# Mutations in an antibody Fv designed against a BolA family protein

The starting design is an antibody Fv that sits across the helices and adjoining loops of its target, a BolA family protein from Alteromonadaceae. All structures and changes in binding described here are computational predictions, not experimental observations.

Target: MSINQTIQDMIINEITDAQVTVNNVGNGHFSLVVTAQAFVGKNMLAKHKLVLSAIAPLMTGPSAPVHAIDNLKTMLPTP

Starting design: VH: QVQLVQSGAEVKKPGASVKVSCKASGYTFTVHIISWVRQAPGQGLEWMGWILPAFGGTSYNQKLQGRVTMTTDTSTSTAYMELRSLRSDDTAVYYCARSKKGMRGAFYYWGQGTLVTVSS VL: DIVMTQSPDSLAVSLGERATINCKSSQSLDDEASGKRGLTWYQQKPGQPPKLLIYWGSKRASGVPDRFSGSGSGTDFTLTISSLQAEDVAVYYCQSNDWFQGTFGQGTKLEIK

In silico complex, binder last:
Amino acid sequence: MSINQTIQDMIINEITDAQVTVNNVGNGHFSLVVTAQAFVGKNMLAKHKLVLSAIAPLMTGPSAPVHAIDNLKTMLPTP
Amino acid sequence: QVQLVQSGAEVKKPGASVKVSCKASGYTFTVHIISWVRQAPGQGLEWMGWILPAFGGTSYNQKLQGRVTMTTDTSTSTAYMELRSLRSDDTAVYYCARSKKGMRGAFYYWGQGTLVTVSS
Amino acid sequence: DIVMTQSPDSLAVSLGERATINCKSSQSLDDEASGKRGLTWYQQKPGQPPKLLIYWGSKRASGVPDRFSGSGSGTDFTLTISSLQAEDVAVYYCQSNDWFQGTFGQGTKLEIK
């Protein structure tokens, strides 16, 4: 299973119905676009924390496969 | 159907090590954290740590003084907990447990428990 | 580390009466990002693993009877059994459920009076 798929799955495990686009920038750096109903009514800091908390196990420890999220976009679903 | 089936009871002497297994089935093993919890006879529950199987990321209870190592074998969907330098107060039932989607670390699925007895 | 303190350590309640178990955490369990509370309740009967009753402070797990309810916020949480049944005799545990650190309370033994 790829790291991109693992990031997607872990976000969906915690943010039901999330749609996730993962771009692997290299050397443990990633960019994410996450679309979810859970973001309604939240400011940018709260939305970013919700996503980052979902993948924090991938960022834990010296051998963690995710070193940094360079860009994170959090979007509301379109009607 | 999600199942967690643990290895059988063990009797150990102080100073030895024990490695308890937890075989998982019915779900995608690699992307779900497995947590370990123990319970000494007549005592409460103590969280020991967790492991994410996909990449071996771990976090341990500091009170275990670095004596614990958690690993997985993804080819057999099995998690392991090894506790080293055993003491008599390590006598406990050891559980593996897993959260369910959307429950964020609330343990919905539990193994049956493995009794480890440490006696001289 | 978060310290979880339950009260009382034990209680006896008559069948059909209300049982109340309290849990205090050393830090707020309110999660501003999700709007949920990182507090979980378990029931454990002798010789069995714990059974999940309540997650996110107040949500009942599948198959848990309606007589079980969870409430509270911040550092103060309550498990309520509205009408005690014989099968509810057990030890009850609260747990902080931070993704990477889960601390249990010491447990509350519930008996029939």
């Amino acid at each position: 299973m790829s790291i991109n798929q693992t990031i997607q799955d872990m976000i969906i495990n915690e943010i039901t119905d999330a749609q996730v686009t993962v771009n692997n920038v290299g050397n443990g750096h990633f960019s994410l676009v996450v679309t979810a109903q859970a973001f309604v009514g939240k400011n940018m800091l709260a939305k970013h924390k919700l996503v980052l908390s979902a993948i924090a196990p991938l960022m834990t420890g010296p051998s963690a496969p995710v070193h940094a999220i360079d860009n994170l976009k959090t979007m509301l679903p379109t009607p | 159907q999600v199942q967690l089936v643990q290895s059988g009871a063990e009797v150990k002497k102080p100073g030895a090590s024990v490695k308890v297994s937890c075989k998982a089935s019915g779900y995608t093993f690699t992307v779900h954290i497995i947590s370990w919890v123990r319970q000494a006879p007549g005592q409460g529950l103590e969280w020991m740590g967790w492991i994410l199987p996909a990449f071996g990321g771990t976090s341990y209870n500091q009170k275990l003084q670095g004596r614990v190592t958690m690993t997985t074998d993804t080819s057999t969907s099995t998690a392991y907990m090894e506790l080293r330098s055993l003491r008599s107060d390590d006598t406990a039932v050891y559980y593996c447990a897993r959260s369910k989607k959307g429950m964020r670390g609330a343990f919905y699925y539990w193994g049956q428990g493995t009794l480890v007895t440490v006696s001289s | 580390d978060i310290v979880m303190t339950q009260s009382p350590d034990s209680l006896a309640v008559s069948l059909g009466e209300r049982a109340t178990i309290n849990c205090k955490s050393s830090q707020s369990l309110d999660d501003e990002a999700s709007g949920k509370r990182g507090l979980t309740w378990y029931q454990q009967k002798p010789g069995q693993p714990p059974k999940l009753l309540i997650y996110w402070g107040s949500k009942r797990a599948s198959g848990v009877p309606d007589r079980f309810s969870g409430s509270g916020s911040g550092t103060d949480f309550t498990l309520t059994i509205s009408s005690l049944q014989a099968e509810d005799v057990a030890v009850y545990y609260c747990q902080s459920n931070d993704w990477f650190q889960g601390t249990f309370g010491q447990g509350t033994k519930l008996e029939i009076k």

Residues are numbered sequentially along each chain, not by an antibody scheme. Heavy-chain I33, W50 and L52 and light-chain F100 surround target P57, while heavy-chain F55 covers target I3, T6, L58 and P65. CDR-H1 and CDR-H3 meet the helix carrying target N13, and light-chain A33 and W99 rest against target A46 and S53, respectively. Each trial mutates the best design so far, called the parent.

## Trial 1: heavy-chain V31→I + S99→K + M103→Q

Heavy-chain V31 lies against target T6 and D9 and makes a backbone hydrogen bond with N13. Heavy-chain S99 and M103 have no stable contacts. The triple mutant outperforms the starting design in silico and becomes the parent.

Heavy-chain I31 meets target D9 and M10, and the new lysine forms a salt bridge with target E14. The glutamine stays unengaged, and light-chain A33 loses a backbone hydrogen bond to target K42. Charge pairing and hydrophobic contact with the methionine may both help, but their effects cannot be separated.

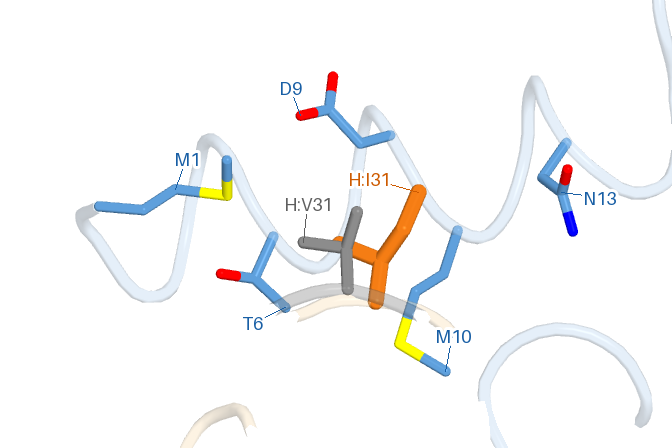
Heavy-chain V31→I, with the old side chain in gray, the new one in orange, and target residues including D9, M10 and N13 in blue. Each close-up shows one of several predicted models, with close polar atoms joined by dashes; the description keeps to bonds found in a majority of the models.

## Trial 2: heavy-chain T30→D + F55→L + light-chain F100→M

In the parent, heavy-chain T30 grazes target M1, heavy-chain F55 contacts target I3, T6 and P65, and light-chain F100 touches target T60. The modelled interaction gets weaker, and the mutations are dropped.

The aspartate finds no partner, the leucine loses target I3, and the methionine reaches target A56 as well as T60. Removing the heavy-chain aromatic ring is a plausible cause, though any of the three changes could contribute.

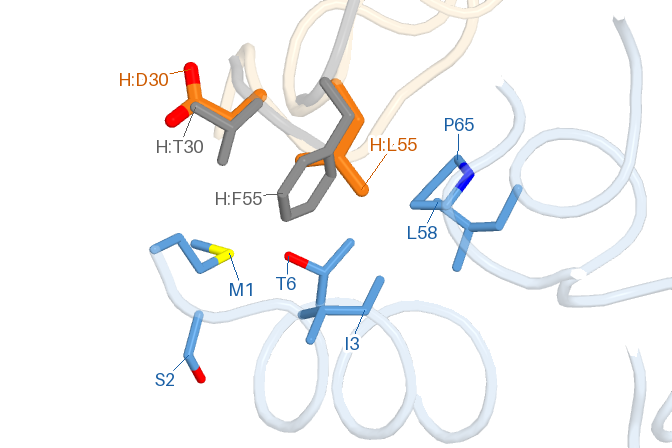
Heavy-chain T30→D + F55→L near target M1, I3, T6 and P65.

## Trial 3: heavy-chain F55→V

The CDR-H2 phenylalanine spanning target I3, T6 and P65 now changes alone. The mutation is predicted to be deleterious, so phenylalanine stays. Valine contacts target L58 and P65 but misses I3 and T6. Both smaller replacements lose I3, suggesting that the ring's reach is needed to bridge the target's first helix and its loop.

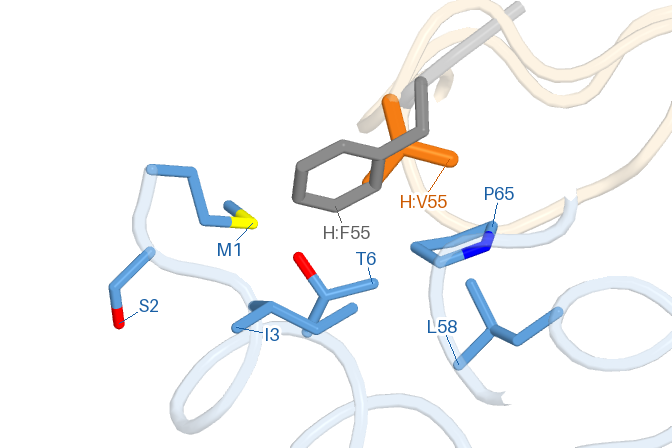
Heavy-chain F55→V with target I3, T6, L58 and P65.

## Trial 4: heavy-chain R104→H

This CDR-H3 arginine has no persistent contact with the target. The change is predicted to be neutral and is not kept. Histidine is equally unengaged, so the arginine's length and charge appear dispensable.

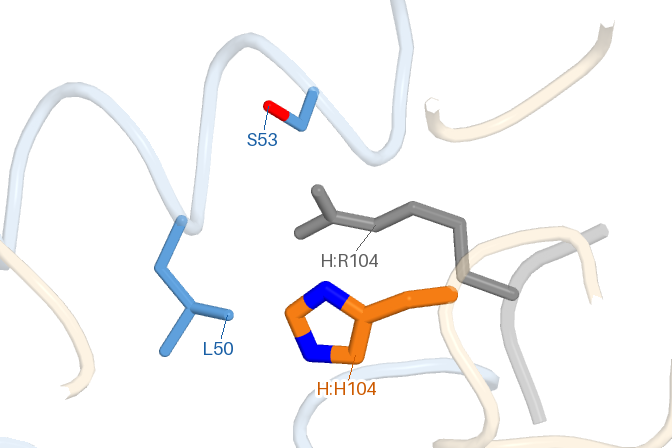
Heavy-chain R104→H with target L50 and S53.

## Trial 5: heavy-chain K101→T

Heavy-chain K101 leans on target N13. The variant performs about as well in silico as the parent, which is retained. Threonine touches target E14 instead, perhaps trading one modest contact for another.

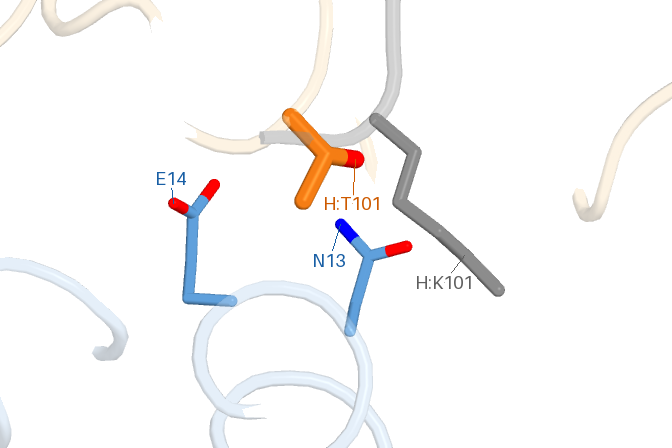
Heavy-chain K101→T beside target N13 and E14.

## Trial 6: heavy-chain L52→V

This CDR-H2 leucine sits on a hydrophobic patch formed by target M10, P57 and L58. The variant is less likely to bind, by the model, and is discarded.

Valine keeps only P57, and heavy-chain I31 also loses target M10, although light-chain A33 regains its hydrogen bond to target K42. One carbon shorter and branched nearer the backbone, valine probably cannot cover the patch.

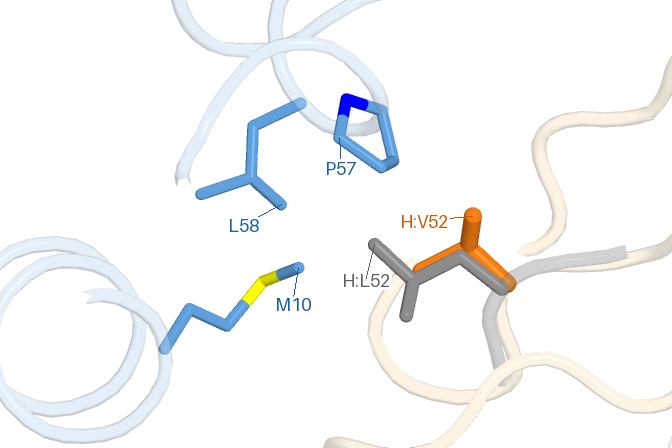
Heavy-chain L52→V with target M10, P57 and L58.

## Trial 7: heavy-chain G57→N

Heavy-chain G57, also in CDR-H2, makes no lasting contact. With asparagine the modelled interaction gets stronger, and the mutation is carried forward. The new residue hydrogen-bonds to the backbone of target P57 and T60. It likely helps by occupying space that glycine leaves open, where the target's helix gives way to a loop and backbone groups are accessible.

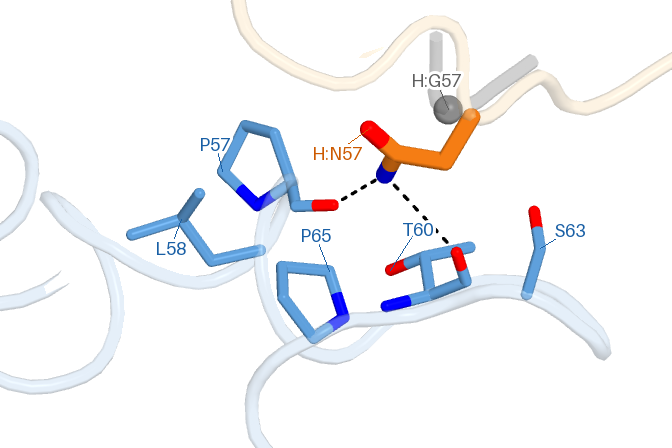
Heavy-chain G57→N near target P57, L58, T60 and P65.

## Trial 8: heavy-chain L52→W

The leucine on target M10, P57 and L58 is exchanged for a much larger aromatic residue. This variant underperforms in silico, and leucine is retained.

Tryptophan keeps those contacts and adds target T6, but its neighbours shift. Heavy-chain I31 leaves target D9 and M10 for M1, and heavy-chain K101 loses a hydrogen bond to target T16. Light-chain W99 gains contact with target M10 and a hydrogen bond to the S53 backbone. The bulk seems to disturb the wider fit, which, with the valine result, suggests a site sized for leucine.

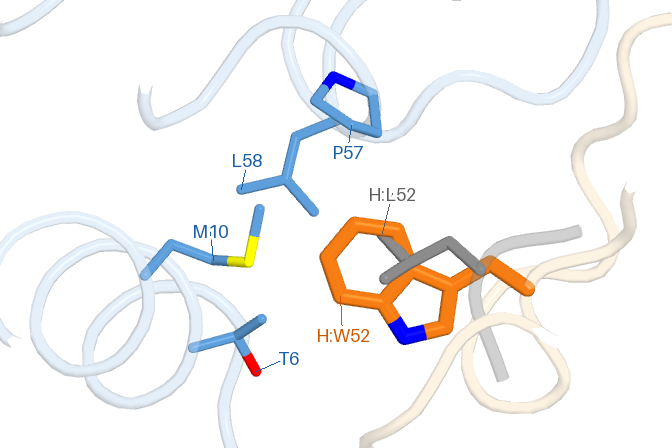
Heavy-chain L52→W with target T6, M10, P57 and L58.

## Trial 9: heavy-chain G102→P

This CDR-H3 glycine hydrogen-bonds through its backbone to target E14. Predicted binding is essentially unchanged, and the parent stands.

Proline, which lacks a backbone NH, only brushes target N13 and E14. Contacts also lapse between heavy-chain L52 and target M10, heavy-chain K101 and target N13, and light-chain A33 and target K49. These losses leave the neutral outcome unexplained.

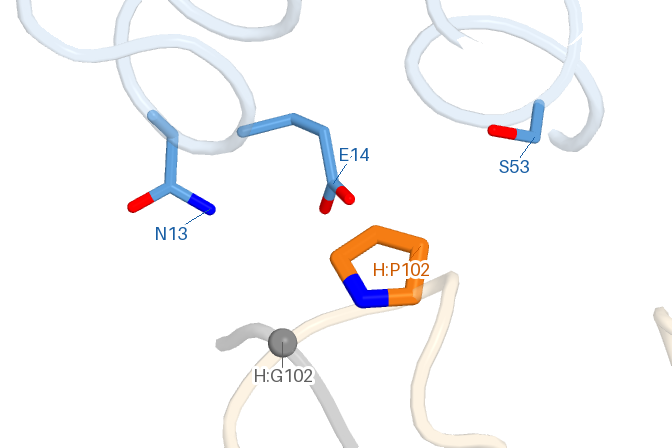
Heavy-chain G102→P near target N13, E14 and S53, with the old binder superimposed on the new pose.

## Trial 10: heavy-chain A54→H

Heavy-chain A54 makes only glancing contact with target T6. The model finds the histidine variant less likely to bind, so it is set aside.

Histidine rests on target M1 and hydrogen-bonds to its backbone. Meanwhile heavy-chain I31, L52 and K101 lose their interactions with target M10, P57 and T16, respectively. A hold on the probably flexible N terminus seems poor compensation for them.

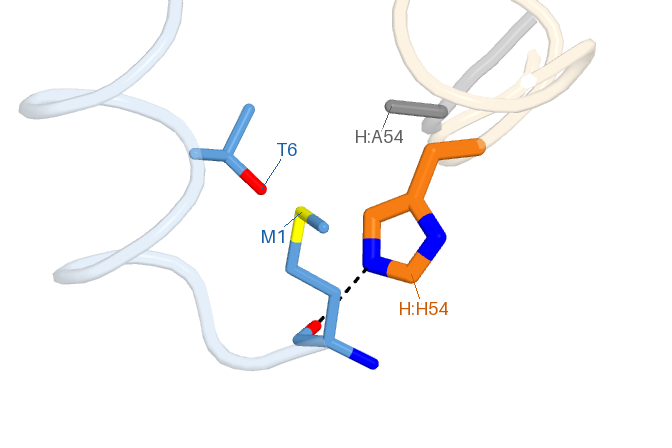
Heavy-chain A54→H beside target M1 and T6.

## Trial 11: heavy-chain N57→S

The asparagine bonded to the backbone of target P57 and T60 becomes a shorter polar residue. The modelled interaction weakens, and asparagine stays. Serine merely skims target P57, T60 and P65, and is probably too short to preserve the bonds or fill the space.

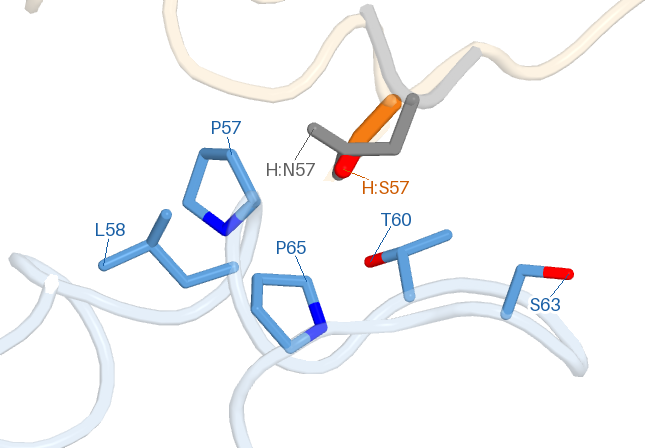
Heavy-chain N57→S near target P57, T60 and P65.

## Trial 12: heavy-chain N57→I

The same backbone-bonding asparagine is replaced by a nonpolar residue of similar size. The predicted effect is neutral, leaving the parent in place. Isoleucine nestles against target L58, T60 and P65. Given that glycine and serine both fare worse, this position apparently needs enough side chain to engage the target, with hydrophobic packing able to substitute for hydrogen bonds.

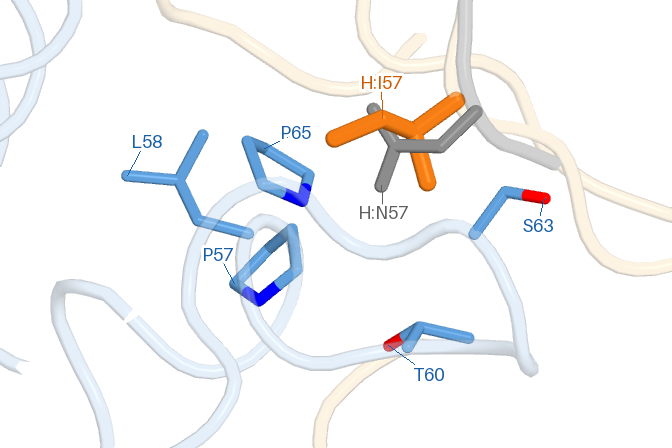
Heavy-chain N57→I near target L58, T60 and P65.

## Trial 13: heavy-chain H32→N

This CDR-H1 histidine lies just within reach of target N13. The mutation is predicted to be beneficial and joins the parent. Asparagine forms a hydrogen bond with N13. Its compact amide, both donor and acceptor, probably meets that polar residue in a better geometry than the histidine ring allows.

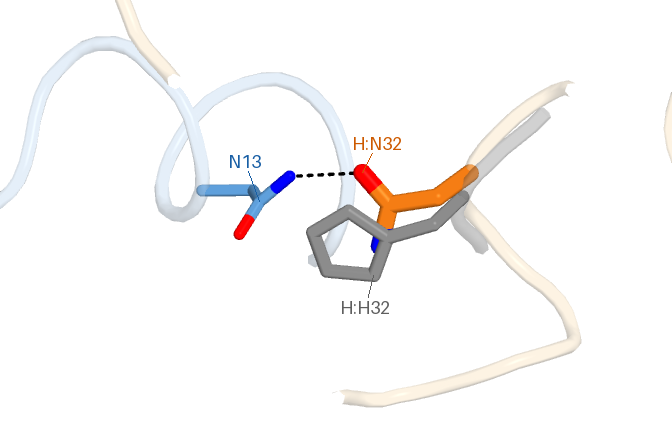
Heavy-chain H32→N beside target N13.

## Trial 14: light-chain E32→D

Light-chain E32, in CDR-L1, has no regular partner on the target. The variant is about as likely to bind, by the model, and is not adopted. Aspartate keeps the charge and likewise makes no stable contact, which may explain why little changes.

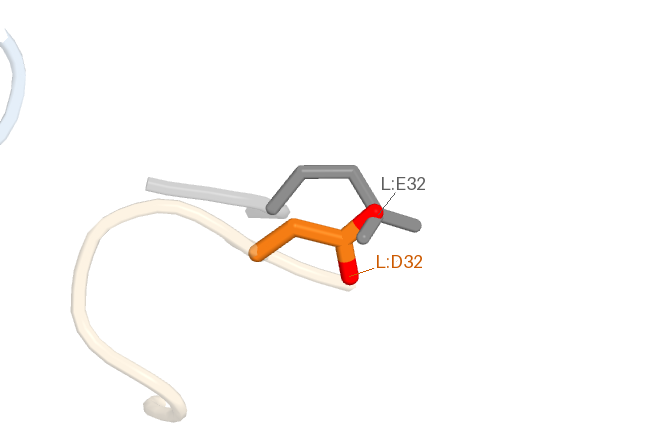
Light-chain E32→D, with no target residue close enough to be drawn.

## Trial 15: light-chain Q101→S

This CDR-L3 glutamine does not engage the target. The modelled interaction stays much the same, and the parent is kept. Serine also remains out of contact, suggesting that the position contributes little directly.

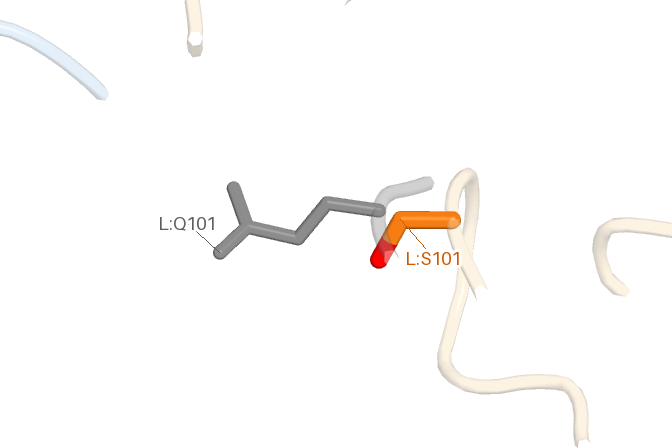
Light-chain Q101→S, with no target residue near enough to show.

## Trial 16: light-chain D30→Y

Light-chain D30, in CDR-L1, lacks a sustained target contact. The mutation is neutral in silico and is not carried forward. Tyrosine finds no partner either. Light-chain E32 gains a salt bridge with target K49, possibly too exposed to solvent to add much.

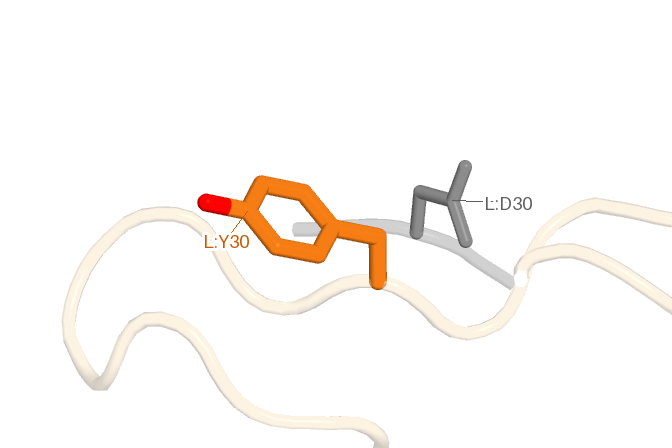
Light-chain D30→Y, with no target residue in drawing range.

## The final design

The best design comes from trial 13 and carries heavy-chain V31→I + H32→N + G57→N + S99→K + M103→Q. It far outperforms the starting design in silico, although its interface is predicted with only moderate confidence.

Final design: VH: QVQLVQSGAEVKKPGASVKVSCKASGYTFTINIISWVRQAPGQGLEWMGWILPAFGNTSYNQKLQGRVTMTTDTSTSTAYMELRSLRSDDTAVYYCARKKKGQRGAFYYWGQGTLVTVSS VL: DIVMTQSPDSLAVSLGERATINCKSSQSLDDEASGKRGLTWYQQKPGQPPKLLIYWGSKRASGVPDRFSGSGSGTDFTLTISSLQAEDVAVYYCQSNDWFQGTFGQGTKLEIK

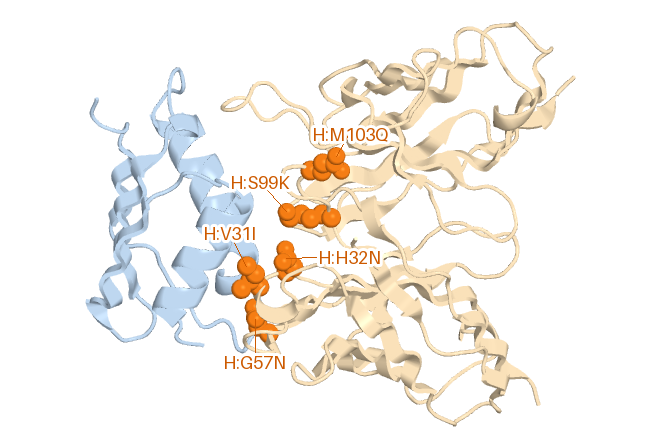
The final complex, with the target in pale blue, the binder in pale orange, and side chains that differ from the start as orange spheres.

## What this target wants from a binder

The predictions favor a closely fitted hydrophobic centre. Heavy-chain I33 and W50 and light-chain F100 enclose target P57, and light-chain W99 lies along the same helix, though none is varied alone. Among the residues tried, leucine best suits heavy-chain position 52, over target M10, P57 and L58, and phenylalanine best suits position 55, reaching from target I3 to P65. Heavy-chain position 57 prefers a medium-sized side chain, either asparagine or isoleucine, near target T60.

Along the target's first helix, the model favors asparagine at heavy-chain position 32, bonded to target N13. Heavy-chain I31 on target M10 and heavy-chain K99 opposite target E14 are chemically well matched, but are supported only as part of a combined change.

The predictions argue against shrinking heavy-chain positions 52, 55 or 57, and against bulk at 52 or 54 that gains contacts at the expense of existing ones. Single mutations at positions that do not touch the target offer no predicted gain.